Fitting a nanobody to a helix and a strand of a recombinase

The surface this nanobody covered, on a recombinase family protein from Bacillaceae, was built mainly from a helix and a nearby strand. The helix offered leucine and valine beside two glutamates, while the strand offered backbone groups and a threonine for hydrogen bonding. A glycine-bearing loop and a glutamate on another helix lay at the edges.

The target sequence: MVVIGYVRVNTLGQELELQVEKLNEYGCEKIFTEKQGGAKSEREELARALDSLREGDKLVIYKRDRLSRSTFELHKIEKELQERGIGLVFIKEQIDFTTTAGKLMLTMPGVLQNLKGT

The starting nanobody, a single antibody domain of 124 residues: QVQLQESGGGLVQAGDSLRLSCAASGRTSVINSMGWFRQAPGKEREFVAGIRWKDGSTHYADFVKGRFTISRDNVKNTVYLQMNSLKPEDTAVYYCAAILSTKSVTNPENMHYWGQGTQVTVSS

The two are predicted to dock like this:
Amino acid sequence: MVVIGYVRVNTLGQELELQVEKLNEYGCEKIFTEKQGGAKSEREELARALDSLREGDKLVIYKRDRLSRSTFELHKIEKELQERGIGLVFIKEQIDFTTTAGKLMLTMPGVLQNLKGT
Amino acid sequence: QVQLQESGGGLVQAGDSLRLSCAASGRTSVINSMGWFRQAPGKEREFVAGIRWKDGSTHYADFVKGRFTISRDNVKNTVYLQMNSLKPEDTAVYYCAAILSTKSVTNPENMHYWGQGTQVTVSS
């Protein structure tokens, strides 16, 4: 099992450092970082993080809107990772889809949508 | 926030040695790796050497292997570049950089923080 972190920021500095610190505290072994508006193709680092994950691995993100601000895309990614047997954790929202409570949330899309905006 | 300060640059003769220092301050606990890059006039910034903060493992660009040594001081949060047998083609501004992710230290686009740079000039 590999625990992988993903970070997305608009600007470097305290926002980046806070997210990296929280991911380190969680126990992430690899951390991918992405700066919005960089020279690379859109969300290249997210794609690399998702491609590196295997069944039994875990993806850890500070907050759901760091993964995507689109509710539709969030749901798609969350379901895809569940189907691949990959754990997904959002630290700020305290959501862990490897738990019974987290798995139940995936069957109830309205519950996850109500967490948006925190 | 992490801040980097280079020192130790200067003017030397071909064949001389020089030691660069880079002091890291601020929230240094989030640093994964640090490295040195250089930029000569009219050229792109290029990787010189890198060191992983956690275990001290090192990586060198092919052109400097054997002449330069990167090291660290765990107590002072400082990285050094010992440059031996300097040549005029080593003339450049040398930059210290830090990366917080686990991405390769050899790509300047992966770096999150940069120092201001220190000039190294090697006369023939």

Residues are numbered sequentially along each chain, not by an antibody scheme. The nanobody's CDR1 loop faced the helix, and its CDR3 loop reached across both helix and strand. All structures and binding changes here were predicted by computer, and none was observed in an experiment. Each step made one mutation in the baseline, meaning the best design so far.

The first step swapped in H112V, and the binder ended up far weaker by prediction. His112, in CDR3, had rested against the target's Leu16 and Thr33 and hydrogen bonded to Thr33. With valine, no reliable bound arrangement emerged. A short, nonpolar side chain probably could not bridge helix and strand as the histidine ring had.

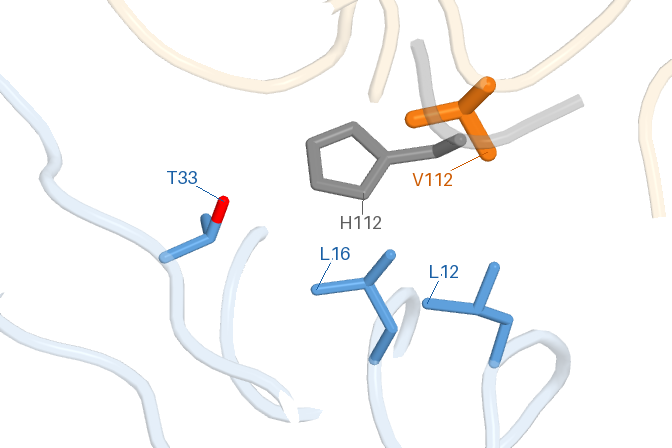
H112V near the target's Leu12, Leu16 and Thr33, with the old side chain gray, the new one orange and target residues blue. Only one of the repeated predictions is pictured each time, with dashes for its possible hydrogen bonds; only those that persist from model to model count as bonds in the text.

Next door came Y113T, computed to be strongly destabilizing for binding. Tyr113 had lain against the target's Gly13, hydrogen bonding to its backbone and to Glu17. The threonine variant could not be placed with confidence. Threonine keeps a hydroxyl, but likely holds it too close to the backbone to serve the same partners.

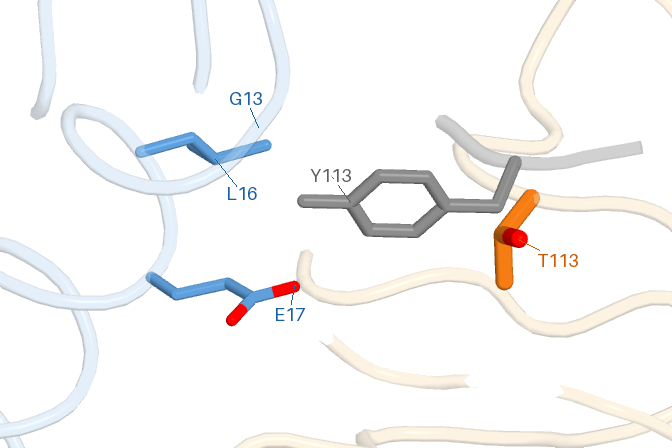
Y113T with the target's Gly13, Leu16 and Glu17.

The E109Q substitution was neutral with respect to predicted affinity. Glu109, in CDR3, had only grazed the target's Lys40, and glutamine made no lasting contact. The charge apparently contributed little, and the baseline kept its glutamate.

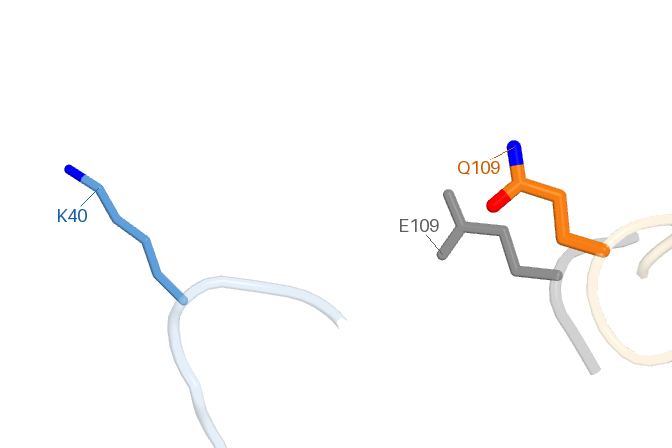
E109Q with the target's Lys40.

Y113N was a large loss for modelled binding. Where tyrosine had engaged the target's Gly13 and Glu17, asparagine left the docking uncertain. Its amide can form hydrogen bonds, but as with threonine, polarity without the ring's reach and surface seemed insufficient.

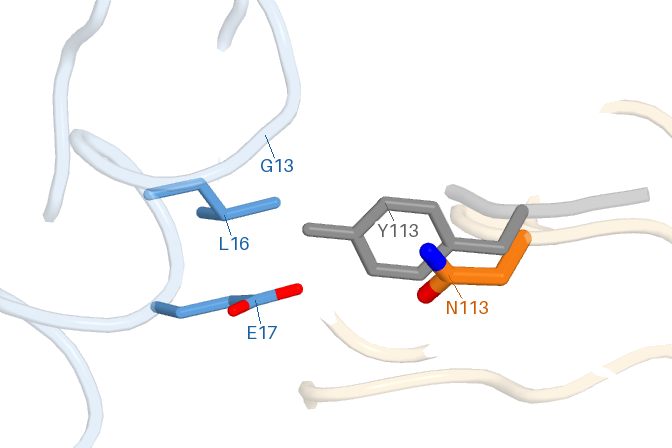
Y113N with the target's Gly13, Leu16 and Glu17.

With V30H in CDR1, the binder came out much weaker in the prediction. Val30 had nestled against Glu17, Val20 and Glu21 on the target helix, and histidine gave no dependable complex. The ring may have been too bulky for that spot.

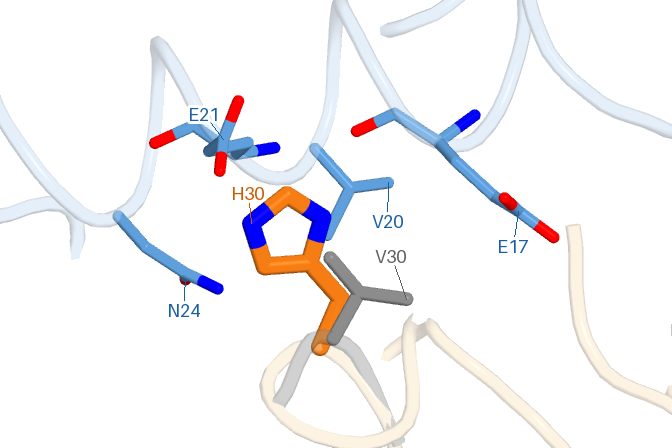
V30H, laid onto the earlier design's pose, with the target's Glu17, Val20, Glu21 and Asn24.

The computed verdict on I99L, in CDR3, was stabilizing for binding. Neither isoleucine nor leucine touched the target consistently, so the contacts did not explain it. Moving the side chain's branch away from the backbone might have helped the loop settle. Leu99 joined the baseline and was carried forward.

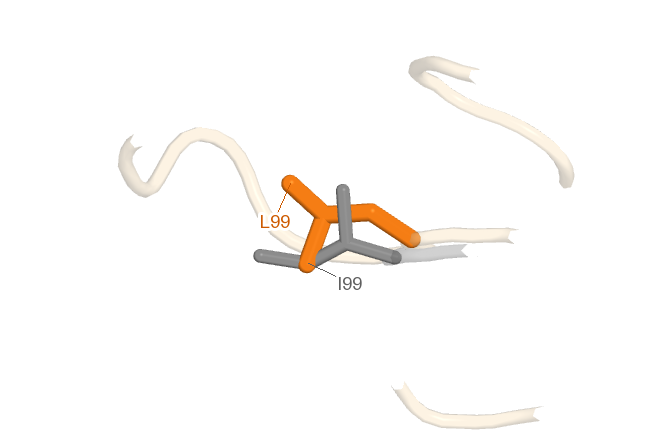
I99L, with no target residue close enough to be drawn.

The Y113F substitution reduced predicted affinity. Phenylalanine still lay against the target's Gly13 and Glu17 and also touched Leu16, but both of tyrosine's hydrogen bonds were gone. Since it did keep a defined pose, unlike threonine and asparagine, the ring seemed to seat this CDR3 residue while the hydroxyl added grip.

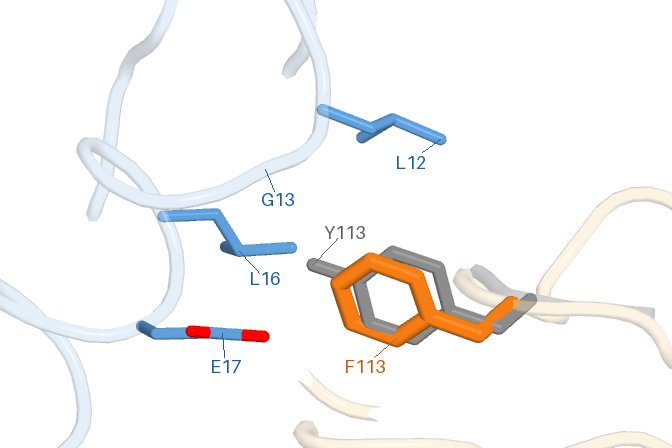
Y113F with the target's Leu12, Gly13, Leu16 and Glu17.

S101Q was a loss for computed binding. Ser101, in CDR3, had simply rested on the target's Thr33, and glutamine added hydrogen bonds to that residue's side chain and backbone. However, the binder's Leu100 lost contact with the target's Val20, and its Lys103 stopped packing against the target's Glu45. Making room for the longer side chain probably cost more than the new bonds repaid.

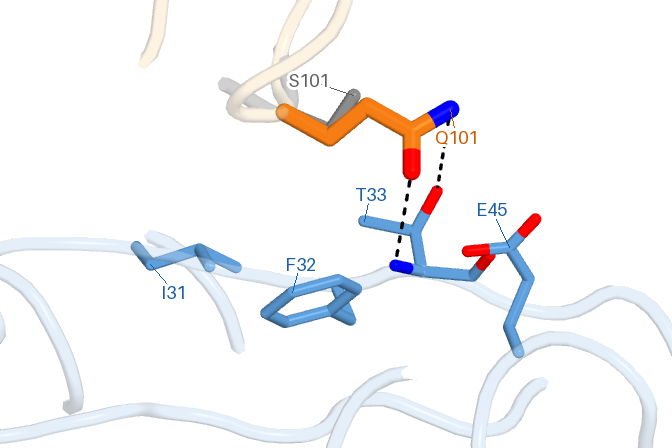
S101Q with the target's Ile31, Phe32, Thr33 and Glu45.

Swapping in V30I left a far weaker predicted binder. Isoleucine is just one carbon larger than valine, yet the fit against the target's Glu17, Val20 and Glu21 gave way to an unresolved pose. Together with the histidine result, this suggested very little spare room against the helix.

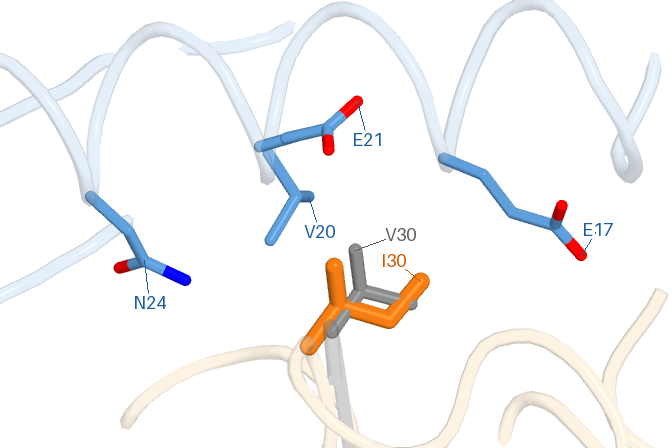
V30I with the target's Glu17, Val20, Glu21 and Asn24.

R27F, in CDR1, was modelled as heavily destabilizing for binding. Arg27 had leaned on the target's Glu17 and formed a salt bridge, a pairing of opposite charges, with Glu21. Phenylalanine touched both glutamates but could not pair with either. An oily ring was likely a poor partner for this acidic patch.

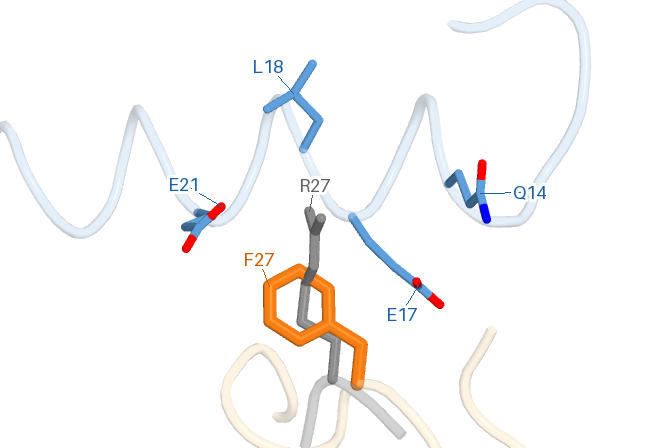
R27F with the target's Gln14, Glu17, Leu18 and Glu21.

The L100M substitution sharply reduced expected affinity. Leu100, in CDR3, had covered the target's Leu16 and Val20, the hydrophobic part of the helix. With methionine, the binder found no convincing position. The longer, more flexible chain may have lacked the shape this patch required.

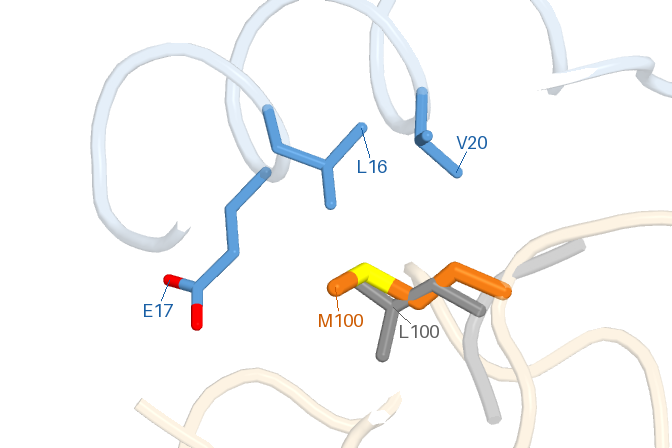
L100M with the target's Leu16, Glu17 and Val20.

T102I was a major loss for predicted binding. Thr102, in CDR3, had packed against the target's Lys30 and held Ile31 by two hydrogen bonds, one between backbones and one from its hydroxyl. Isoleucine kept the backbone bond and the Lys30 contact and reached the target's Phe32, but had no hydroxyl to offer.

Its neighbors changed too. The binder's Ser101 and Lys103 gained hydrogen bonds to the target's Thr33, while His112 stopped packing there. Lys103 also lost its salt bridge to the target's Glu45 and was no longer close to Arg48. The hydroxyl had plausibly helped keep the loop aligned on the strand.

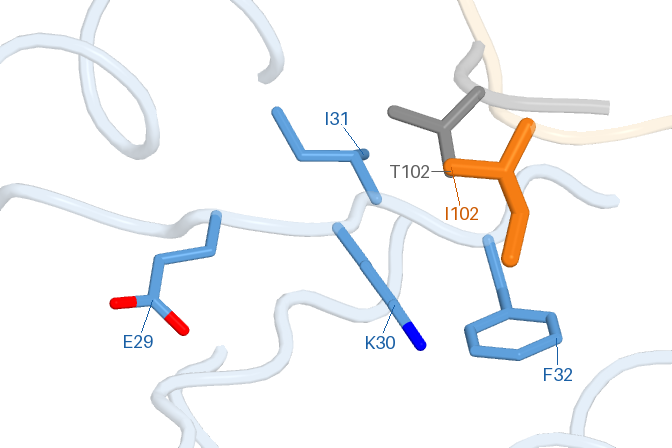
T102I with the target's Glu29, Lys30, Ile31 and Phe32.

Once L100I was swapped in, the modelled binder was much weaker. Leucine's contacts with the target's Leu16 and Val20 gave way to no trustworthy pose, although isoleucine has the same atoms. As with methionine, being hydrophobic was not enough, which pointed to leucine's particular shape.

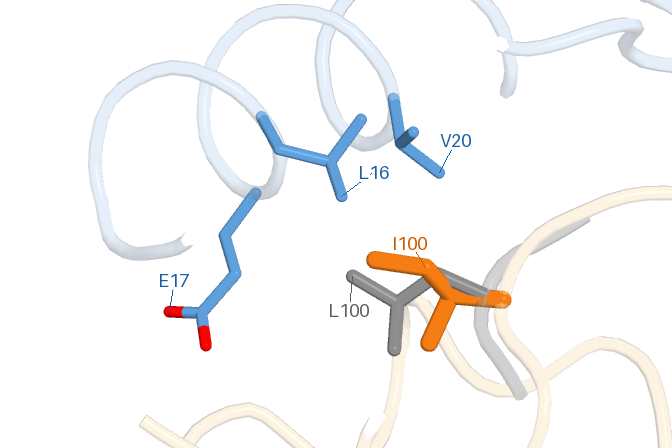
L100I with the target's Leu16, Glu17 and Val20.

For K103Q, in CDR3, the prediction came back stabilizing for binding. Lys103 had formed a salt bridge with the target's Glu45, but had also sat near the like charge of Arg48. Glutamine hydrogen bonded to Glu45 and to both the side chain and backbone of Thr33, and the binder's Ser101 gained contact with the target's Ile31. A neutral amide probably suited this mixed-charge site because it could bond without repulsion. Gln103 was carried forward alongside Leu99.

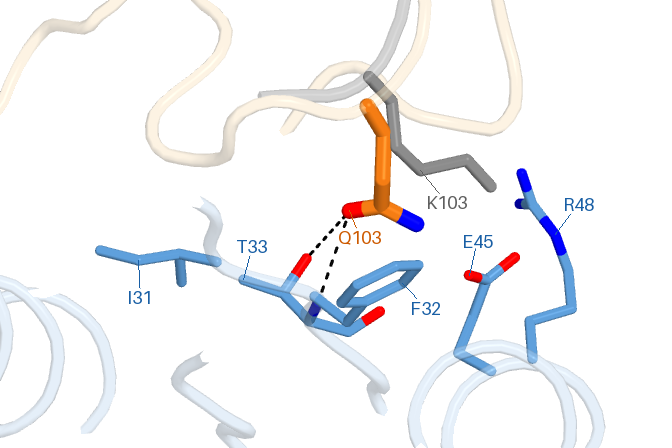
K103Q with the target's Ile31, Phe32, Thr33, Glu45 and Arg48.

The S101T substitution greatly reduced computed affinity. Threonine touched the target's Ile31 and Thr33 just as serine had, but contacts elsewhere suffered. The binder's Thr102 lost its backbone pairing with Ile31, Gln103 lost its bond to the Thr33 backbone, and Val30 slipped off the target's Val20. One extra methyl group seemed enough to nudge the loop away from the strand.

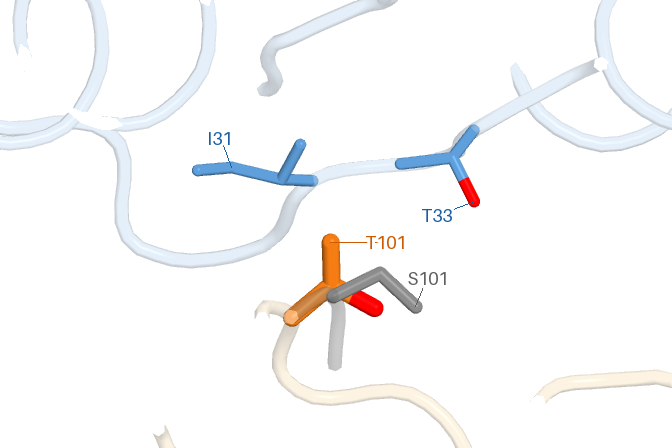
S101T with the target's Ile31 and Thr33.

R27K was binding-neutral in the prediction. Lysine preserved the salt bridge to the target's Glu21 and packed against both Glu17 and Glu21. Set beside phenylalanine, this implied that a positive charge mattered more than which residue supplied it. The baseline retained arginine.

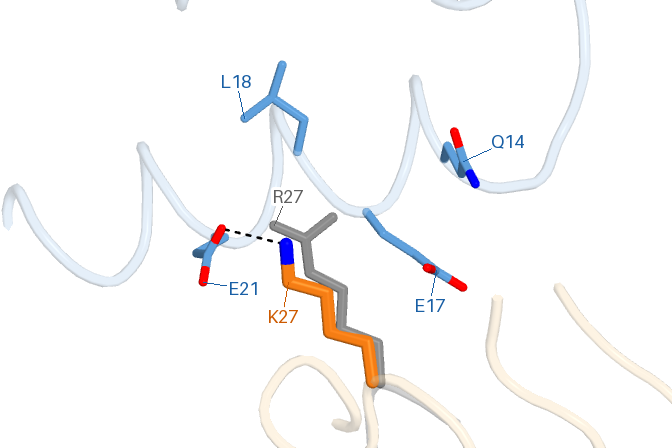
R27K with the target's Gln14, Glu17, Leu18 and Glu21.

Putting in V30K gave a binder predicted to be far weaker. Lysine might seem a natural partner for the target's Glu17 and Glu21, but valine's packing there and on Val20 was replaced by an uncertain placement. All three replacements were larger than valine, so size appeared to outweigh charge.

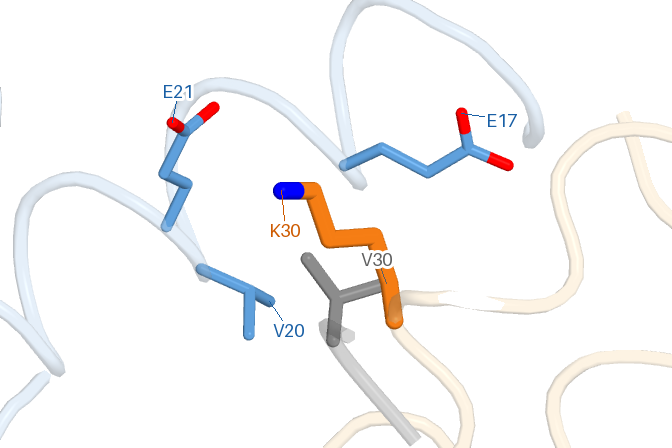
V30K with the target's Glu17, Val20 and Glu21.

S101I was computed to be severely destabilizing for binding. Serine had fitted against the target's Ile31 and Thr33, whereas isoleucine yielded no credible complex. Every larger residue tried here fared worse, and the two that branch next to the backbone, threonine and isoleucine, fared worst, suggesting crowding at the strand.

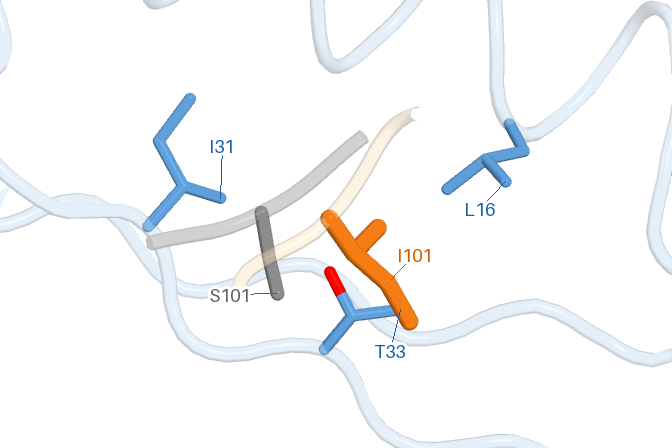
S101I with the target's Leu16, Ile31 and Thr33.

The best design overall carried I99L and K103Q. Its predicted binding was far better than that of the starting nanobody, though its modelled interface was only moderately confident.

The final sequence: QVQLQESGGGLVQAGDSLRLSCAASGRTSVINSMGWFRQAPGKEREFVAGIRWKDGSTHYADFVKGRFTISRDNVKNTVYLQMNSLKPEDTAVYYCAALLSTQSVTNPENMHYWGQGTQVTVSS

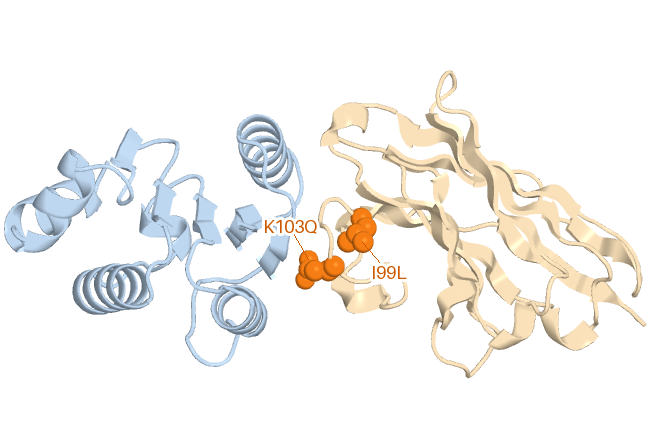
The whole final complex, with the target pale blue, the binder pale orange and the side chains of I99L and K103Q as orange spheres.

Against the target helix, the predictions favored close shape matching, with a compact valine at binder position 30 and leucine at 100. They favored a positive arginine or lysine at 27 for the target's Glu21, and tyrosine at 113, offering both ring and hydroxyl to the target's Gly13 and Glu17. Histidine was preferred to valine at 112, between helix and strand.

Along the strand, they favored a small serine at 101, threonine at 102 to bond with the target's Ile31, and neutral glutamine at 103 to link the target's Thr33 and Glu45. Leucine was preferred at 99 despite making no steady contact. The changes they warned against were extra bulk at 30 or 101, a different hydrophobic shape at 100, loss of the charge at 27, and loss of the hydrogen-bonding side chains at 102, 112 and 113.